The binder covers a patch on the KTSC domain-containing protein from Enterobacterales, made up of a glycine-rich loop and a short polar helix flanked by arginines. Every structure and binding outcome described here is computed rather than measured.

Target sequence: MERYKNLGGTSGVVCYEIAGDAITVEFQDGSAYLYNSMKPGLRAVQQMQQLASTGRGLNSFINTRVRKNYARKLR

The starting minibinder, 79 residues long: NNLNEEADKDHSPKEVIEIAKRLVITARKVVKKKGLPTTDETIAEIFLDILGNKYPKILDKYTELVKKLIFFLAKSEVD

Predicted structure:
Amino acid sequence: MERYKNLGGTSGVVCYEIAGDAITVEFQDGSAYLYNSMKPGLRAVQQMQQLASTGRGLNSFINTRVRKNYARKLR
Amino acid sequence: NNLNEEADKDHSPKEVIEIAKRLVITARKVVKKKGLPTTDETIAEIFLDILGNKYPKILDKYTELVKKLIFFLAKSEVD
């Protein structure tokens, strides 16, 4: 997994993995979620991949636009 | 302290507004400290991070209220 830059220092996202049309996101509590073209959909995943690479805004996007619409909770 | 009790409580809309005011102030300080853009969008982004960390039940229950308040509260601190 790639380490999330967390440019604001306030995000609960720790790391992520981009793979094709999907992204896996791991949070500071150890939970991890898979997001893909099924849930929340390709447009949202592409935005998440861009925000993850930038290092800010990923968690706020999840909290407001994606919420609990992940494809699978991995742990 | 009071953070754990407040996080677990069912907050009224008035309490949510007061919490949001405090967290916007904190978000402004973080934005300046980290050298991030001092825009309403950046302040809102940091505010949502802090809210989600400290008050996840507020974010779940009052998402639409919070979204409406963010830019109003961010702008009201700019004269």

Binder helix 2 supplies most of the initial contacts, reaching target Thr10, Arg56 and Ser60, among others. Below, residues belong to the binder unless marked as the target's. Each trial alters the working design, the best so far, and is compared with it.

## Trial 1: p.Ala7Ser

Ala7 sits in a loop without lasting target contact. It seems that p.Ala7Ser is inconsequential for predicted binding. Serine does not engage the target either, which probably explains the result, although Val30 loses its contact with target Thr10. Alanine stays.

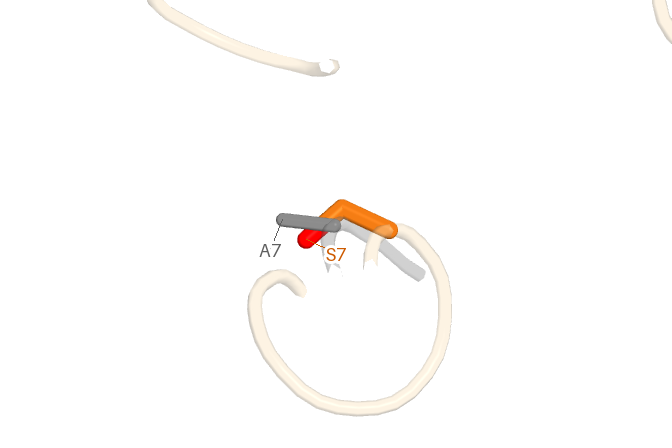
The p.Ala7Ser site, with no target residue near enough to draw; close-ups show old side chains gray, new ones orange and target residues blue. Throughout, dashed lines are the polar contacts of just the one model drawn; only those that persist from model to model count as bonds in the text.

## Trial 2: p.Leu59Val and p.Lys67Leu

Leu59 in helix 3 rests against target Asn63, and Lys67 in helix 4 against target Thr64. Flag on this pair: possible loss of predicted affinity. The variant cannot be placed reliably on the target, so contacts offer no explanation. The pair is dropped.

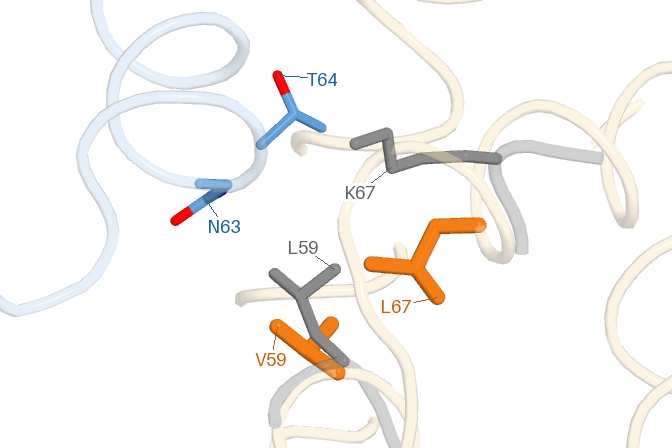
Changes p.Leu59Val and p.Lys67Leu, laid onto the earlier pose beside target Asn63 and Thr64.

## Trial 3: p.Leu48Phe and p.Leu59Val

Leu48 in helix 2 lies against target Ser60 and Thr64, while Leu59 meets target Asn63. The pair is a predicted gain for binding and enters the working design.

Both new residues keep that packing and add hydrogen bonds through their backbones, Phe48 to target Asn63 and Val59 to target Arg67. Asp49 gains one to the backbone of target Ser60, while Thr63 loses its bond to target Arg67. A broader side chain paired with a shorter one may seat the binder better, though neither earns the credit alone.

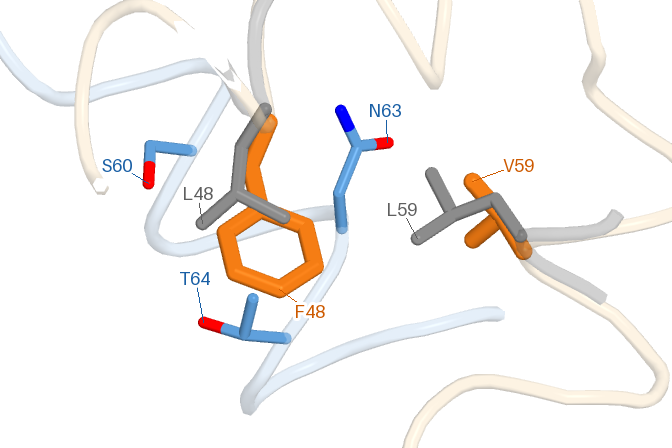
Changes p.Leu48Phe and p.Leu59Val with target Ser60, Asn63 and Thr64.

## Trial 4: p.Lys67Leu and p.Lys68Tyr

In helix 4, Lys67 touches target Thr64 and hydrogen-bonds to its backbone; Lys68 has no regular partner. It seems that this pair favors modelled binding, and both are kept.

Leu67 only grazes target Asn63 and Arg67, but Tyr68 and Glu64 now lie against target Thr64. New hydrogen bonds join Asn53 to target Asn59 and the Tyr62 backbone to target Arg67. The ring may take over the packing that Lys67 supplied. Both changes from trial 2 are now present, so their effect apparently depends on their neighbors.

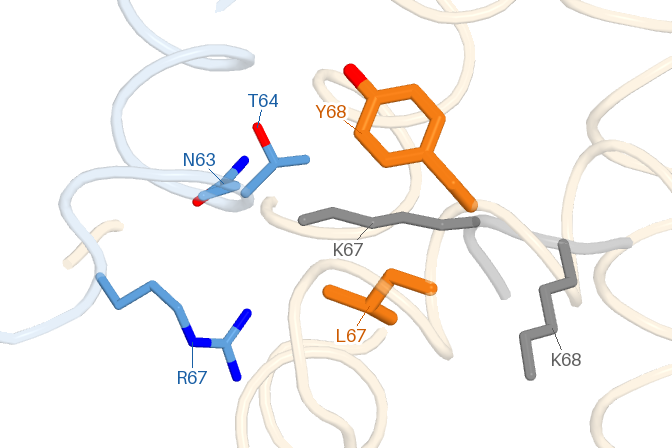
Changes p.Lys67Leu and p.Lys68Tyr with target Asn63, Thr64 and Arg67.

## Trial 5: p.Glu45Asn and p.Tyr68Phe

Glu45 in helix 2 forms a salt bridge with target Arg56 and touches target Gly57 and Ser60; Tyr68 covers target Thr64. Flag on this pair: a large predicted affinity loss, so neither stays. No dependable pose emerges. Short, neutral asparagine cannot preserve the salt bridge, a plausible cause, but the missing tyrosine hydroxyl could also matter.

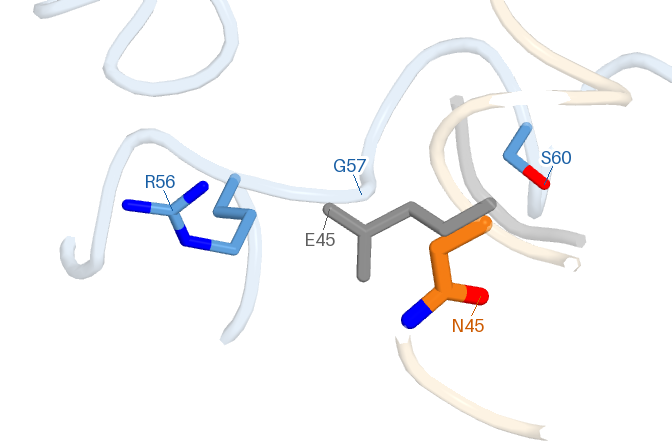
Change p.Glu45Asn with target Arg56, Gly57 and Ser60.

## Trial 6: p.Ser76Arg

Ser76, late in helix 4, makes no persistent target contact. The change is a large predicted gain for binding and is carried forward. Arg76 makes none either, so the contacts do not explain the gain. Arginine favors helices more than serine does and might steady the fold.

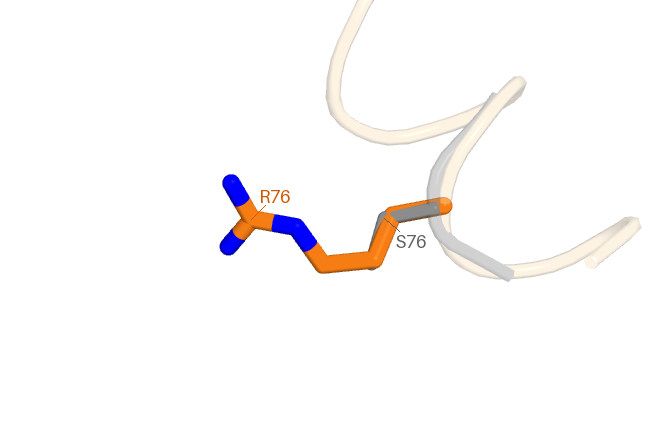
Change p.Ser76Arg, with no target residue within drawing range.

## Trial 7: p.Pro37Glu and p.Glu64Ala

Loop residue Pro37 brushes target Arg56. Glu64 in helix 4 lies against target Thr64 and Arg65, forming a salt bridge with the latter. The pair seems unfavorable to predicted binding and is discarded. Glu37 finds no lasting partner, and Ala64 only skims target Thr64 and Arg67. The lost bridge is a likely contributor, though replacing proline may also loosen the loop.

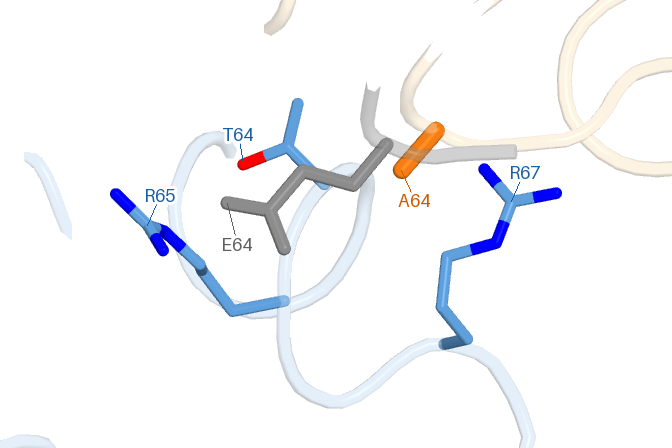
Change p.Glu64Ala with target Thr64, Arg65 and Arg67.

## Trial 8: p.Thr42Val

Thr42 in helix 2 hydrogen-bonds to target Arg56. Flag on p.Thr42Val: a large drop in computed affinity. The binder's placement becomes uncertain. Valine is nearly the same shape but has a methyl in place of the hydroxyl, suggesting that the hydrogen bond matters. Threonine stays.

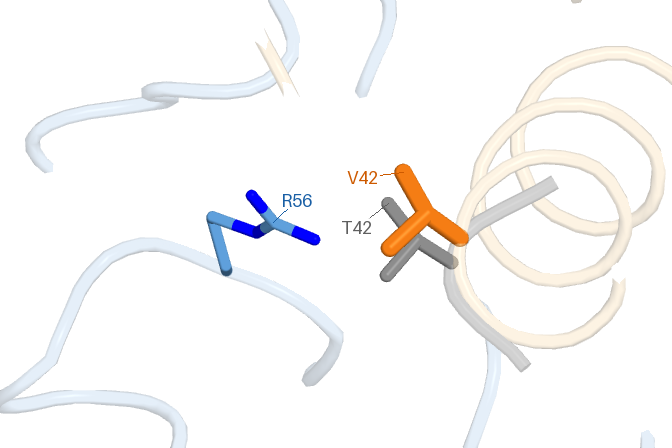
Change p.Thr42Val beside target Arg56.

## Trial 9: p.Ile50Leu and p.Val66Glu

Ile50 in helix 2 presses against target Thr10; Val66 in helix 4 has no stable target contact. The pair is binding-neutral in the prediction and is not adopted. Leu50 keeps the contact and Glu66 gains none, so a similar hydrophobic side chain appears adequate at position 50.

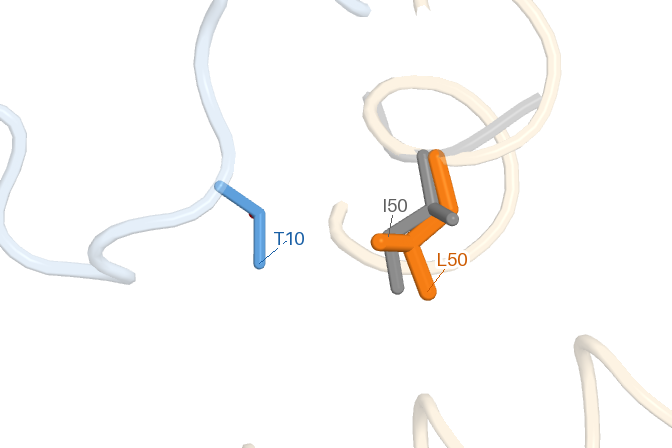
Change p.Ile50Leu beside target Thr10.

## Trial 10: p.Glu45Leu and p.Phe48Tyr

Glu45 pairs with target Arg56 and hydrogen-bonds to the backbone of target Gly57; Phe48 covers target Ser60 and Thr64. It seems that these changes strongly disfavor modelled binding, and both are dropped. There is no trustworthy pose to inspect. Leucine cannot reproduce glutamate's polar contacts, and tyrosine's hydroxyl may crowd the interface; either could be responsible.

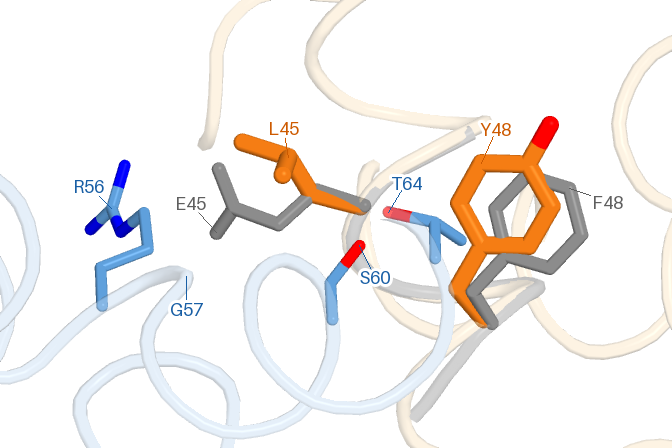
Changes p.Glu45Leu and p.Phe48Tyr with target Arg56, Gly57, Ser60 and Thr64.

## Trial 11: p.Lys34Ile

Lys34 in helix 1 leans on target Gly8. Flag on p.Lys34Ile: a steep loss of predicted affinity, so lysine stays. Ile34 still touches that glycine, leaving the result unexplained by contacts. Perhaps a flexible, charged side chain suits this loop better than a branched, hydrophobic one.

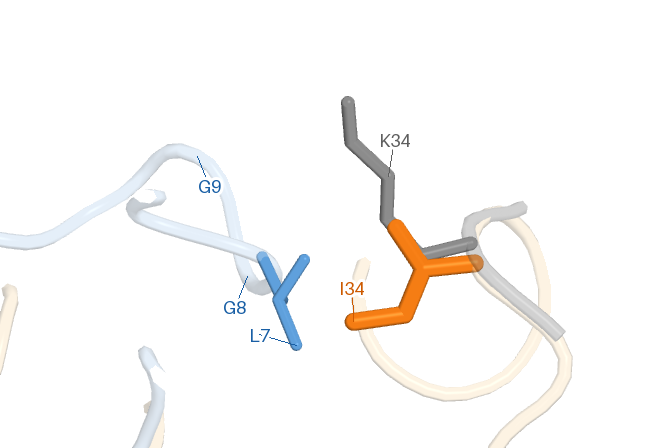
Change p.Lys34Ile with target Leu7, Gly8 and Gly9.

## Trial 12: p.Lys34Arg and p.Tyr68Lys

Lys34 meets target Gly8, and Tyr68 meets target Thr64. The pair is a large predicted loss for binding and is set aside. The modelled complex is unreliable. Position 34 keeps its charge, so arginine's bulkier tip, the removal of the ring at 68, or both may be the cause.

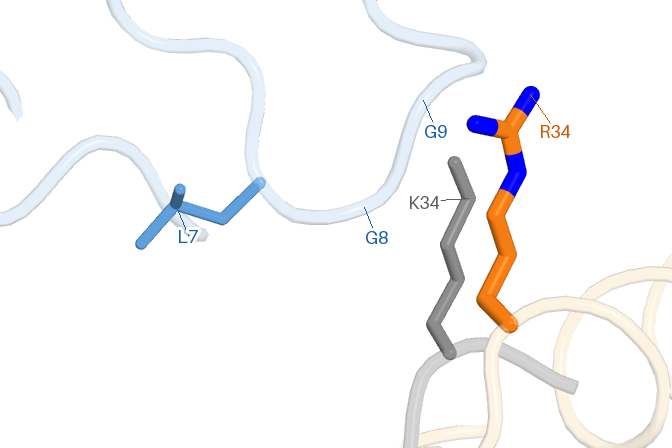
Change p.Lys34Arg with target Leu7, Gly8 and Gly9.

## Trial 13: p.Asp49Pro

Asp49 in helix 2 nestles against target Thr10 and Ser11, hydrogen-bonding to that threonine and to the backbone of target Ser60. It seems that p.Asp49Pro is highly unfavorable to predicted binding, so aspartate remains. No convincing pose results. Proline cannot make those side-chain bonds and probably distorts the main contact helix too.

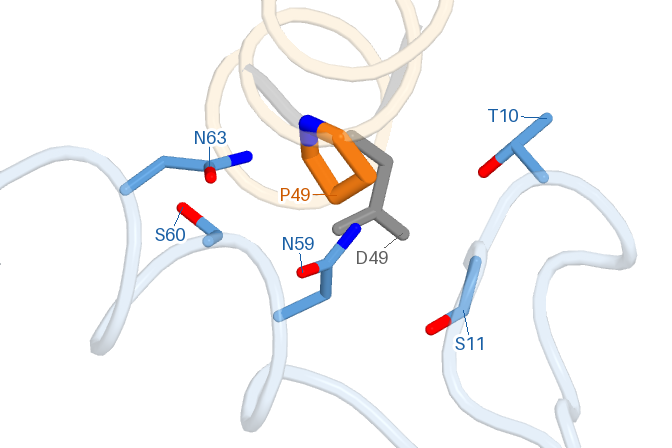
Change p.Asp49Pro, laid onto the earlier pose near target Thr10, Ser11 and Ser60.

## Trial 14: p.Asp60Ile

Asp60 in helix 3 lightly touches target Arg67 and Lys68. Flag on p.Asp60Ile: a large expected affinity loss, and it is rejected. The pose is uncertain, and such faint contacts hardly explain the effect. Aspartate may attract those positive residues at a distance or support the binder's local shape.

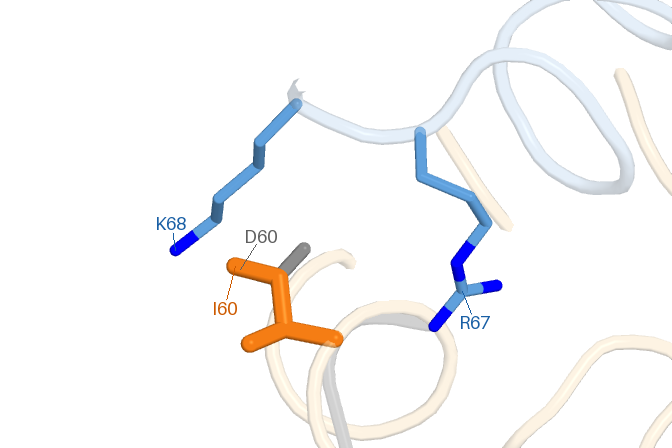
Change p.Asp60Ile, laid onto the earlier pose beside target Arg67 and Lys68.

## Trial 15: p.Glu64Gln

Glu64 touches target Thr64 and forms its salt bridge with target Arg65. The change is a predicted loss for binding and is not kept. Gln64 packs against both residues but lacks the bridge. Because size is nearly unchanged, this points to charge, consistent with trial 7.

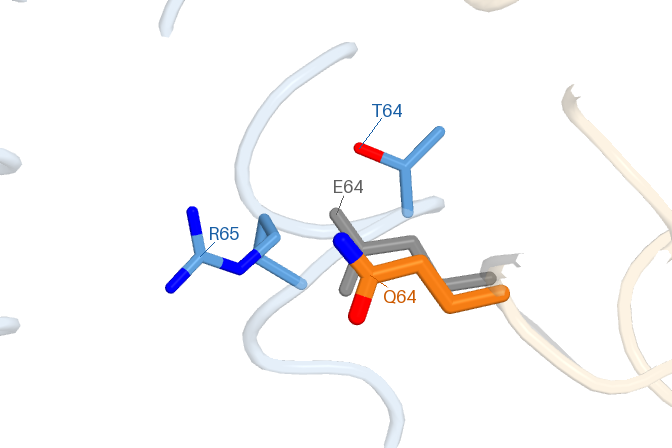
Change p.Glu64Gln with target Thr64 and Arg65.

## Trial 16: p.Asp49Ile and p.Glu64Ser

Asp49 links target Thr10 and Ser60 through hydrogen bonds, while Glu64 pairs with target Arg65. Together, the changes seem very unfavorable to computed binding, and neither is retained. The binder has no reliable placement. Two polar anchors are presumably gone, but their shares of the loss cannot be separated.

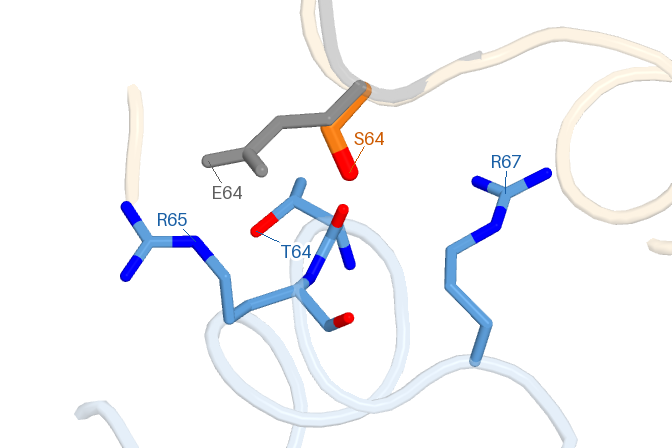
Change p.Glu64Ser, laid onto the earlier pose near target Thr64, Arg65 and Arg67.

## Trial 17: p.Glu45Lys and p.Tyr62Phe

Glu45 engages target Arg56 and Gly57; loop residue Tyr62 hydrogen-bonds through its backbone to target Arg67. Flag on this pair: a large predicted affinity loss, so both are dropped. No credible pose is found. Phenylalanine could keep a backbone bond, making repulsion between Lys45 and target Arg56 the likelier cause, though position 45 is never changed alone.

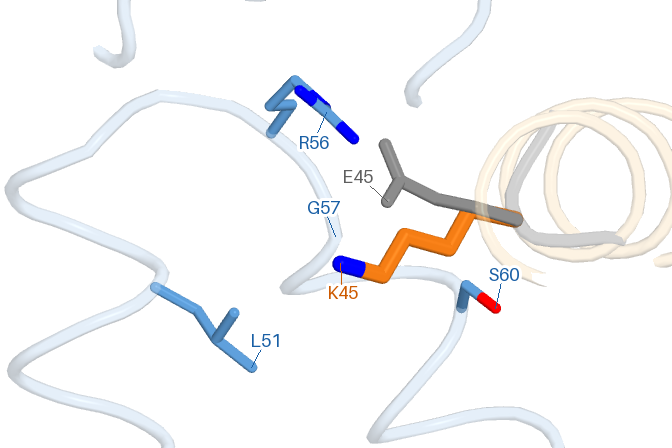
Change p.Glu45Lys with target Arg56, Gly57 and Ser60.

## The resulting design

The overall best design comes from trial 6 and carries p.Leu48Phe, p.Leu59Val, p.Lys67Leu, p.Lys68Tyr and p.Ser76Arg. Its predicted binding is far better than the starting design's, and its interface is modelled with confidence.

Final sequence: NNLNEEADKDHSPKEVIEIAKRLVITARKVVKKKGLPTTDETIAEIFFDILGNKYPKIVDKYTELVLYLIFFLAKREVD

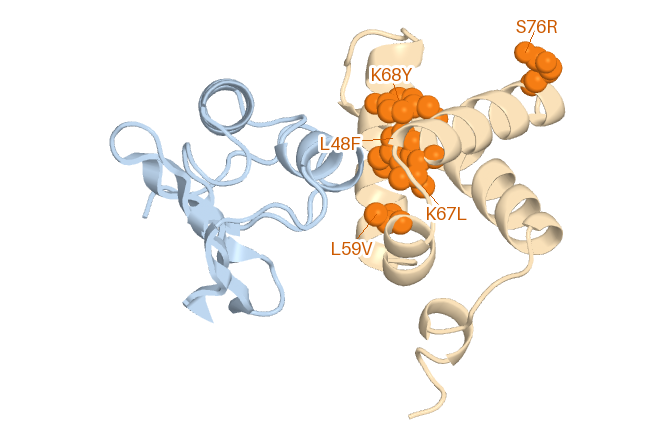
The final complex, target pale blue and binder pale orange, with side chains that differ from the start as orange spheres.

The predictions favor polar anchors along helix 2: a hydroxyl at 42 and probably an acid at 45 for target Arg56, and aspartate at 49 to link target Thr10 and Ser60. They also favor glutamate at 64 for target Arg65, aspartate at 60 and lysine at 34.

Around these, the preferred packing uses isoleucine or leucine at 50 against target Thr10, with Phe48, Val59 and Tyr68 along the target helix, although the support for those three comes from paired changes. Arg76 is favored without any lasting contact. The predictions argue against neutralizing or reversing the acids facing the target's arginines, replacing polar anchors with hydrophobic side chains, and putting proline in the middle of helix 2.